Student: A loop phenylalanine, with a leucine beside it, marks the site on this target, a thioredoxin-like fold domain-containing protein from Halorhodospira.

Target: MTKRLATIKILFLALLLAGCPNDAPGESTDTSASELEQFQDSHYITEGDGDMIVYAFTDPQCPACDQLHQRVAEGATPNIEWRWIPVGFLGQGARRDAANRIEEALDVDGEMAEEENRQLAVSLGVRSVPTIFYRHPNGETYHFSGGNQQQLSGLESVAEQYREEQ

Starting 90-residue minibinder: SERERKKELAKEKLVAAMEADDKEERRERTKKLLEILQEISDEDIEEVFHDVFFEDEKFKNRPDAEELYYYWRGFIAAEIEELRARKRRQ

Co-folded model of the target and the binder:
């Protein structure tokens, strides 16, 4: 009787001491549909040189996307390499702005590249921007929308754990 | 009725925000849309979106109407939630 109670207490303590993967932002996605390999074919723009790669769909006319870009530029996520995937979801002006951003950064046909990025987002079930995808240390691909300070702090904590495991 | 007047105004403001071309114009029109959306129920907001994207002649026959619907719905939902969060902090 007594040994079973002691075992339960030790298990709870061990869970509290481990890095908390379940505190990571977002939800796990279907691994076959959301593997980071399909993001390698997107037309993305790199920011940062951290060890953890994070992909984000953003629209250049979306205020929340502006705030996310600004937080990253101000150093919120030093252990992350961001891969920004511009898309124009809000209308024709947003599509032009996203296409121009891609073309200036990647020297490709910006209109074609934006359309391919937008088709990728639709195929992944993305229904808002910004939407962020990353590989969790548990091996699954996670995603979330927004990019507020709390989410970015949680993501950076995952990136720190990711670095320690290498 | 006042409810129906607000819904018609919300539809008008949504179309105007979607038709904006540059970033500043879209921001200004989106702000005006959000002002009216805060005065109507979530059910009426959903009806406004449905009517604009699937019954309005400007949008219902567009090949990308469903795509625009999902992104605008998500965009505005996020903006409304941010405004509600700010009010809770005041």
């Amino acid at each position: 009787m007594t040994k079973r109670l002691a075992t339960i207490k030790i298990l709870f303590l061990a869970l509290l001491l481990a890095g908390c993967p379940n505190d990571a932002p977002g939800e796990s996605t279907d691994t076959s549909a959301s593997e980071l390999e399909q993001f390698q074919d997107s037309h993305y723009i790199t920011e940062g040189d951290g060890d953890m790669i994070v992909y984000a769909f953003t629209d250049p006319q979306c205020p929340a996307c502006d705030q996310l870009h600004q937080r990253v530029a101000e150093g919120a996520t030093p252990n992350i390499e961001w891969r920004w995937i511009p898309v124009g979801f809000l209308g024709q002006g947003a599509r032009r702005d996203a296409a121009n951003r891609i073309e200036e950064a990647l020297d490709v046909d910006g209109e074609m590249a934006e359309e391919e990025n937008r088709q990728l987002a639709v195929s992944l079930g993305v229904r808002s921007v910004p939407t962020i995808f990353y590989r969790h240390p548990n091996g699954e691909t996670y995603h979330f929308s927004g990019g507020n300070q709390q989410q970015l702090s949680g993501l950076e904590s995952v990136a720190e754990q990711y670095r320690e495991e290498q | 009725s006042e409810r129906e007047r607000k819904k018609e105004l919300a539809k008008e403001k949504l179309v105007a925000a979607m038709e904006a071309d540059d970033k500043e114009e879209r921001r200004e029109r989106t702000k005006k849309l959000l002002e009216i959306l805060q005065e109507i129920s979530d059910e009426d907001i959903e009806e406004v979106f449905h009517d604009v994207f699937f019954e309005d002649e400007k949008f219902k026959n567009r090949p990308d109407a469903e795509e625009l619907y999902y992104y605008w719905r998500g965009f505005i939902a996020a903006e409304i939630e941010e405004l509600r969060a700010r009010k809770r902090r005041q």

How do they meet?

Tutor: Every structure and binding effect we discuss is computed, and none is measured. The binder's helix 4 lays Tyr71, Trp72 and Phe75 over the patch around target Phe89 and Leu90. From helix 2, Lys23 and Arg26 reach target Gln61, while binder Asp21 and Asp64 form salt bridges with target Arg96 and Arg95, respectively. Each design is compared with the template, the best one so far.

Student: What does Arg26Leu do?

Tutor: It is predicted to destabilize the complex greatly. The arginine lies against target Gln61 and Leu90, hydrogen-bonding to the former and to the latter's backbone. Leucine only rests on Gln61, so it probably gives up polar bonds without enough reach to compensate by covering Leu90.

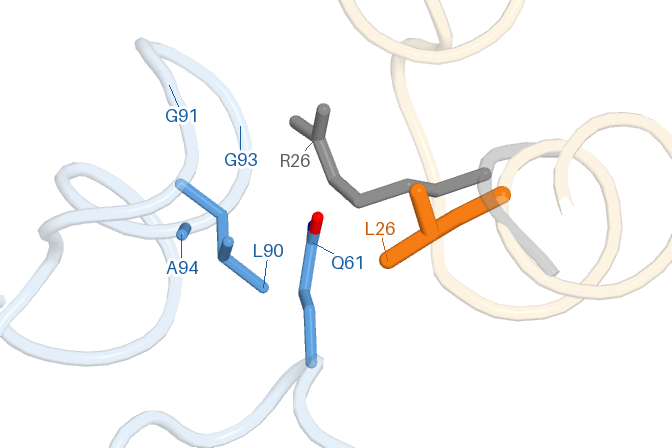
Arg26Leu, with the old side chain gray, the new one orange, and target residues including Gln61 and Leu90 blue. In every panel, a dashed line is a polar contact in that particular model; a bond that most other predictions lack is treated as absent in the text.

Student: And Tyr71Val + Arg73Gln + Arg84Ile, in helix 4?

Tutor: This design comes out ahead in the prediction and becomes the template. Val71 keeps the tyrosine's contacts with target Phe89 and Arg127 but lets go of Val126. The binder shifts, bringing its Glu79 against target Pro63. Positions 73 and 84 have no lasting target contact before or after, though no single substitution can be credited.

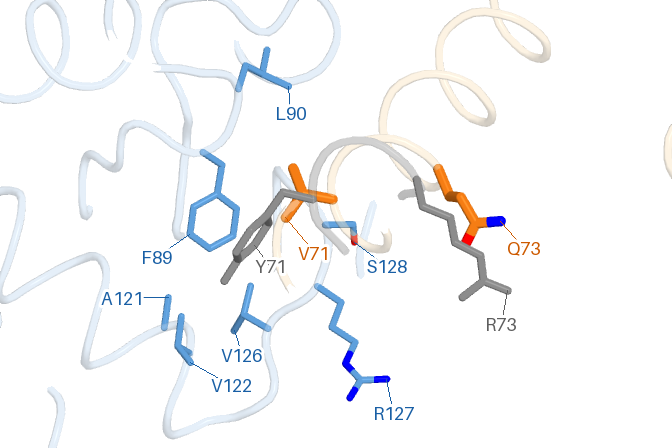
Tyr71Val + Arg73Gln, with target Phe89, Val126 and Arg127.

Student: What about Tyr70Asp + Val71Asp?

Tutor: The calculation strongly disfavors it. Asp70 trades ring packing on target Arg127 for a salt bridge, and Asp71 puts a charge against target Phe89. The pose moves, separating binder Glu67 from target Val122. Stripping water from a carboxylate may cost more than the bridge repays.

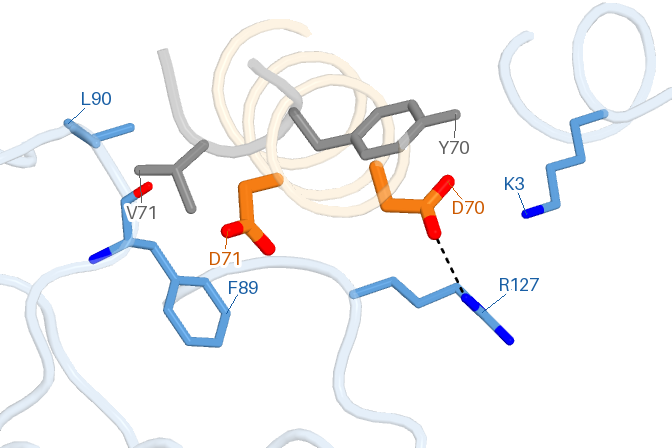
Tyr70Asp + Val71Asp, with target Phe89, Leu90 and Arg127.

Student: Does Glu82Leu, further along helix 4, matter?

Tutor: The predicted effect is neutral, so the template stays. Glutamate grazes target Gln67, whereas leucine settles on target Pro63 and Ala64. Extra nonpolar contact here brings no evident gain.

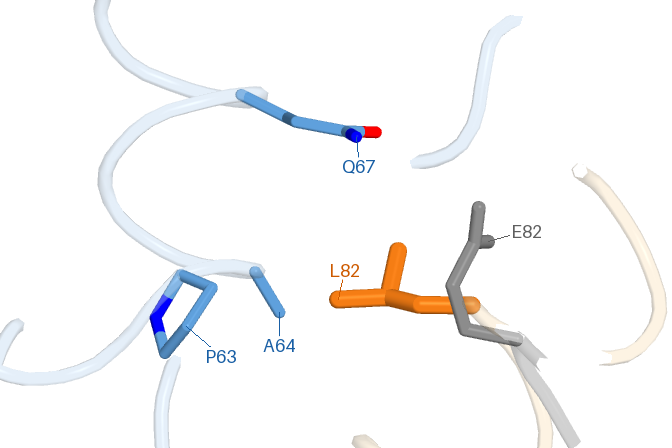
Glu82Leu, with target Pro63, Ala64 and Gln67.

Student: And Glu67Asp, in the same helix?

Tutor: It comes out level in the prediction and is not kept. The shorter acid only brushes target Val122, where glutamate rests against it, which suggests that glutamate's contact is worth little.

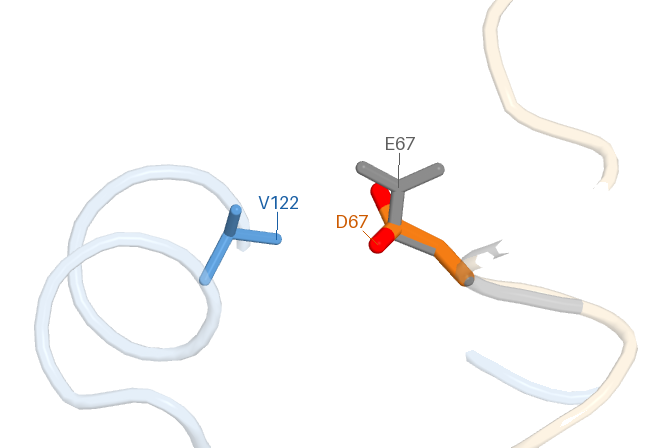
Glu67Asp, with target Val122.

Student: How does Met18Tyr, in helix 1, fare?

Tutor: It is predicted to be advantageous and joins the template. Methionine scarcely reaches target Leu90, while tyrosine covers Leu90 and Gly91. A flat ring plausibly suits the backbone that glycine leaves exposed, outweighing the lost contact between binder Phe75 and target Pro63.

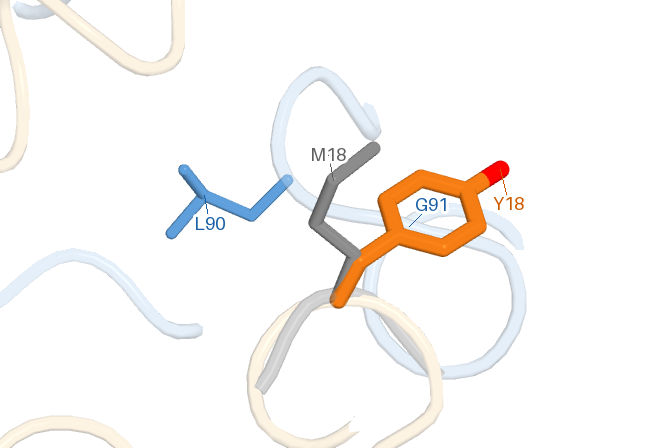
Met18Tyr, with target Leu90 and Gly91.

Student: What of Asp64Phe + Leu68Asp, in a loop and helix 4?

Tutor: The predicted effect is negative. Phe64 forfeits the salt bridge to target Arg95 and finds no stable partner. Position 68 skims target Phe89 either way, but now carries a charge. Binder Tyr18 also leaves target Leu90 and Gly91, so several causes are possible.

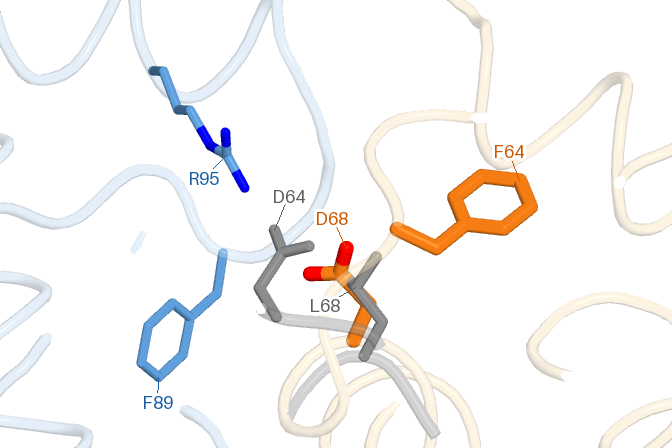
Asp64Phe + Leu68Asp, with target Phe89 and Arg95.

Student: And Asp22Tyr + Tyr70Phe + Phe75Met?

Tutor: They are predicted to be tolerated, with no gain, and are not carried forward. Tyr22, in a loop, leans on target Arg96, which aspartate hardly meets. Phe70 stays on target Arg127, and Met75 keeps target Leu90 while adding Pro63. Binder Arg26 loses its hydrogen bond to that leucine's backbone, so gains and losses may cancel.

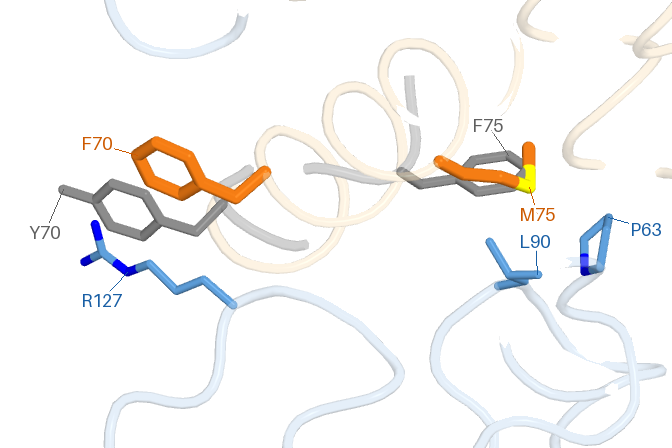
Tyr70Phe + Phe75Met, with target Pro63, Leu90 and Arg127.

Student: What happens with Asp21Tyr + Gln73Val?

Tutor: That design falls far behind in the prediction. In the template, loop residue Asp21 makes backbone hydrogen bonds with target Gln61 and Arg96 and pairs with Arg96's charge, while Gln73 has no steady partner. Losing that network is a plausible cause, but the variant cannot be placed reliably, so its contacts are unknown.

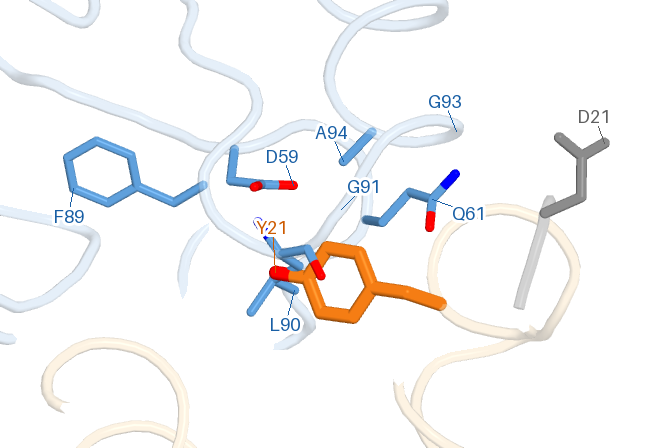
Asp21Tyr laid onto the earlier design's pose, with target Gln61, Phe89 and Leu90.

Student: And Tyr18Met + Glu67Asp + Val71Ala?

Tutor: It is predicted to be very damaging. Met18 loses the ring's hold on target Leu90 and Gly91, and Asp67 loosens from target Val122. Ala71 retains target Phe89 but swaps packing on Arg127 for a backbone hydrogen bond. Undoing the favorable tyrosine probably contributes, and alanine may be too small.

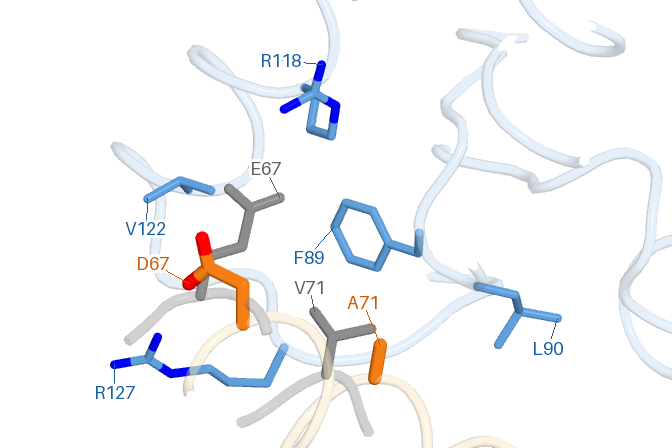
Glu67Asp + Val71Ala, with target Phe89, Val122 and Arg127.

Student: What does Asp64Phe do alone?

Tutor: Its predicted effect is strongly negative. The bridge to target Arg95 disappears, and the ring lands on target Gln119 and Val122 as the binder moves. An acid seems to suit this arginine-rich edge better. The contacts do not explain why the loss is milder with Leu68Asp alongside.

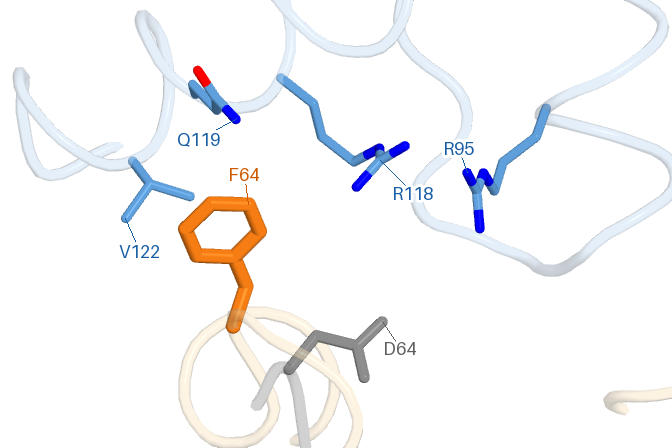
Asp64Phe, with target Arg95, Arg118, Gln119 and Val122.

Student: How about Arg26Phe + Glu67Ile?

Tutor: The pair is predicted to stabilize the complex, giving a new template. Phe26 lacks arginine's hydrogen bonds but, unlike leucine, spans target Gln61 and Leu90. Where glutamate meets only target Val122, Ile67 fits among Phe89, Ala121, Val122 and Val126, a nonpolar patch suited to a branched hydrocarbon.

In the shifted pose, binder Tyr18 and Ala20 bond backbone to backbone with target Gln92 and Gly93, though Tyr18 leaves target Leu90 and Asp21 loses its salt bridge. Either substitution, or both, could supply the gain.

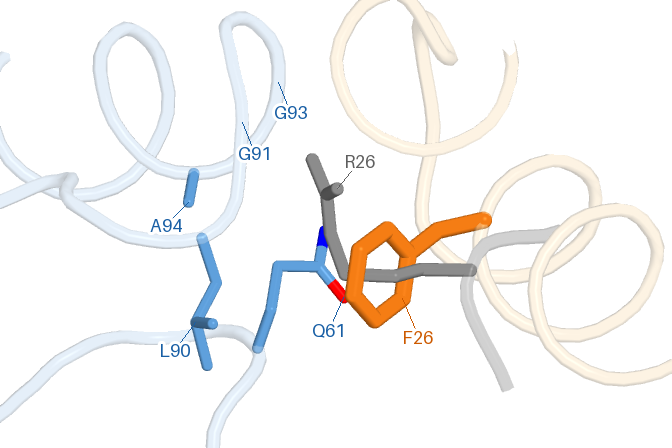
Arg26Phe, with target Gln61, Leu90 and Gly93.

Student: And Ala20Leu + Asp22Leu, in the loop after helix 1?

Tutor: This design is disfavored by the calculation. Leu20 loses alanine's backbone bond to target Gly93, while position 22 goes from glancing contacts to a backbone hydrogen bond with target Gln61. Binder Asp21 regains its bridge, but Phe26 leaves target Gln61 and Val71 leaves target Phe89. Bulk in this loop may unsettle packing elsewhere.

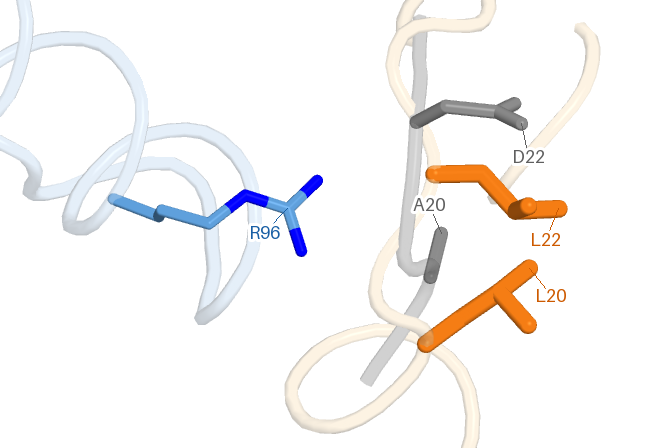
Ala20Leu + Asp22Leu, with target Arg96.

Student: What about Leu68Asp by itself?

Tutor: It is predicted to destabilize the complex. In this template Leu68 sits against target Phe89, which aspartate hardly reaches. Losing that nonpolar cover is the likely cost, even though binder Asp64 pairs with target Arg95 again.

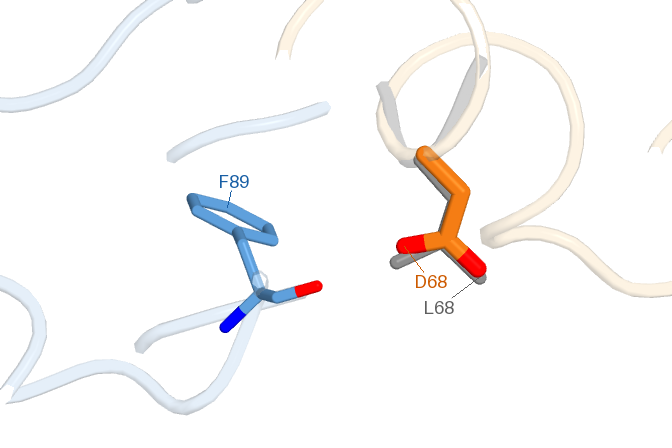
Leu68Asp, with target Phe89.

Student: And Glu19Lys + Leu68Asp?

Tutor: It comes out behind in the prediction. Lys19, in helix 1, stays against target Gln92 but lacks glutamate's backbone hydrogen bond, and Asp68 again draws away from target Phe89. Leu68Asp alone fares similarly, so lysine's own effect is unclear.

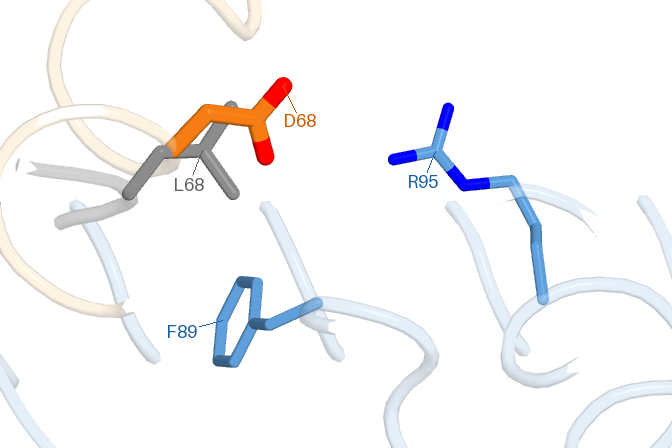
Leu68Asp, with target Phe89 and Arg95.

Student: What does Gln38Ala + Gly74Ser do?

Tutor: The calculation neither favors nor disfavors it, and the template stands. Position 38, in helix 2, has no persistent target contact either way. Ser74, in helix 4, meets target Ser128, unlike glycine, but the shift costs binder Glu66 its bridge to target Arg127 and rearranges nearby packing, perhaps an even trade.

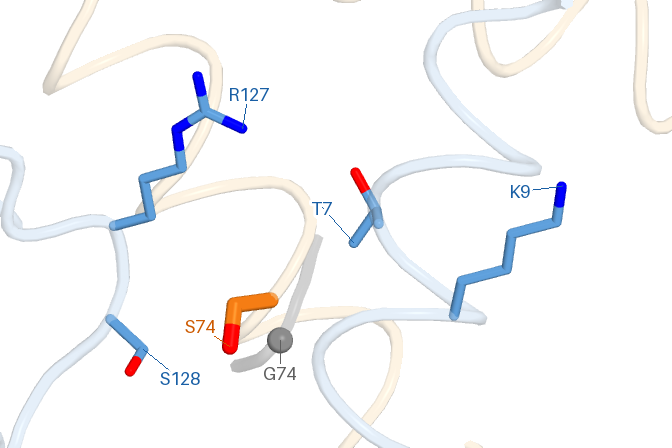
Gly74Ser, with target Arg127 and Ser128.

Student: Which design is best overall?

Tutor: The one carrying Met18Tyr + Arg26Phe + Glu67Ile + Tyr71Val + Arg73Gln + Arg84Ile. It comes out far ahead of the start in the prediction, with a confidently modelled interface.

Its sequence: SERERKKELAKEKLVAAYEADDKEEFRERTKKLLEILQEISDEDIEEVFHDVFFEDEKFKNRPDAEILYYVWQGFIAAEIEELIARKRRQ

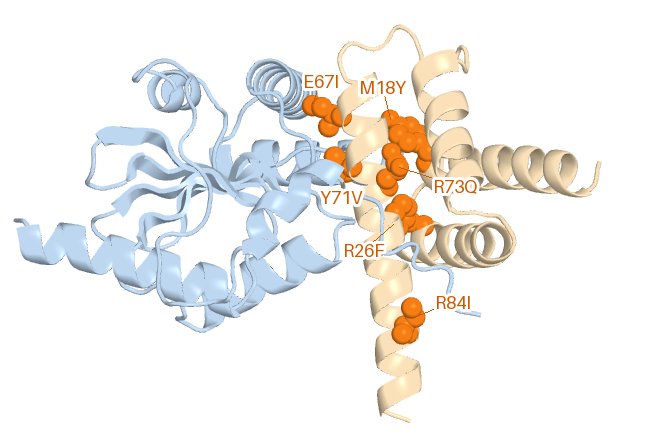
The whole final complex, with the target pale blue, the binder pale orange, and side chains that differ from the start as orange spheres.

Student: So what does this target want from a binder?

Tutor: The predictions favor nonpolar cover around target Phe89 and Leu90. On the binder, that means branched side chains at 67, 68 and 71, with Trp72, Phe75 and Phe26 around the leucine, although Phe26 is only seen together with Ile67. They also favor Tyr18 over target Gly91, and a lightly built loop at 20 to 22 whose backbone can bond to the target.

At the rim, the favored design matches charges: binder Lys23 with target Asp66, and binder Asp64 and Glu66 with target Arg118 and Arg127. The predictions argue against aspartate at 68, phenylalanine at 64 and leucine at 26. Less directly, because they come with other substitutions, aspartate or alanine at 71 and bulky residues at 20 or 21 also look worth avoiding.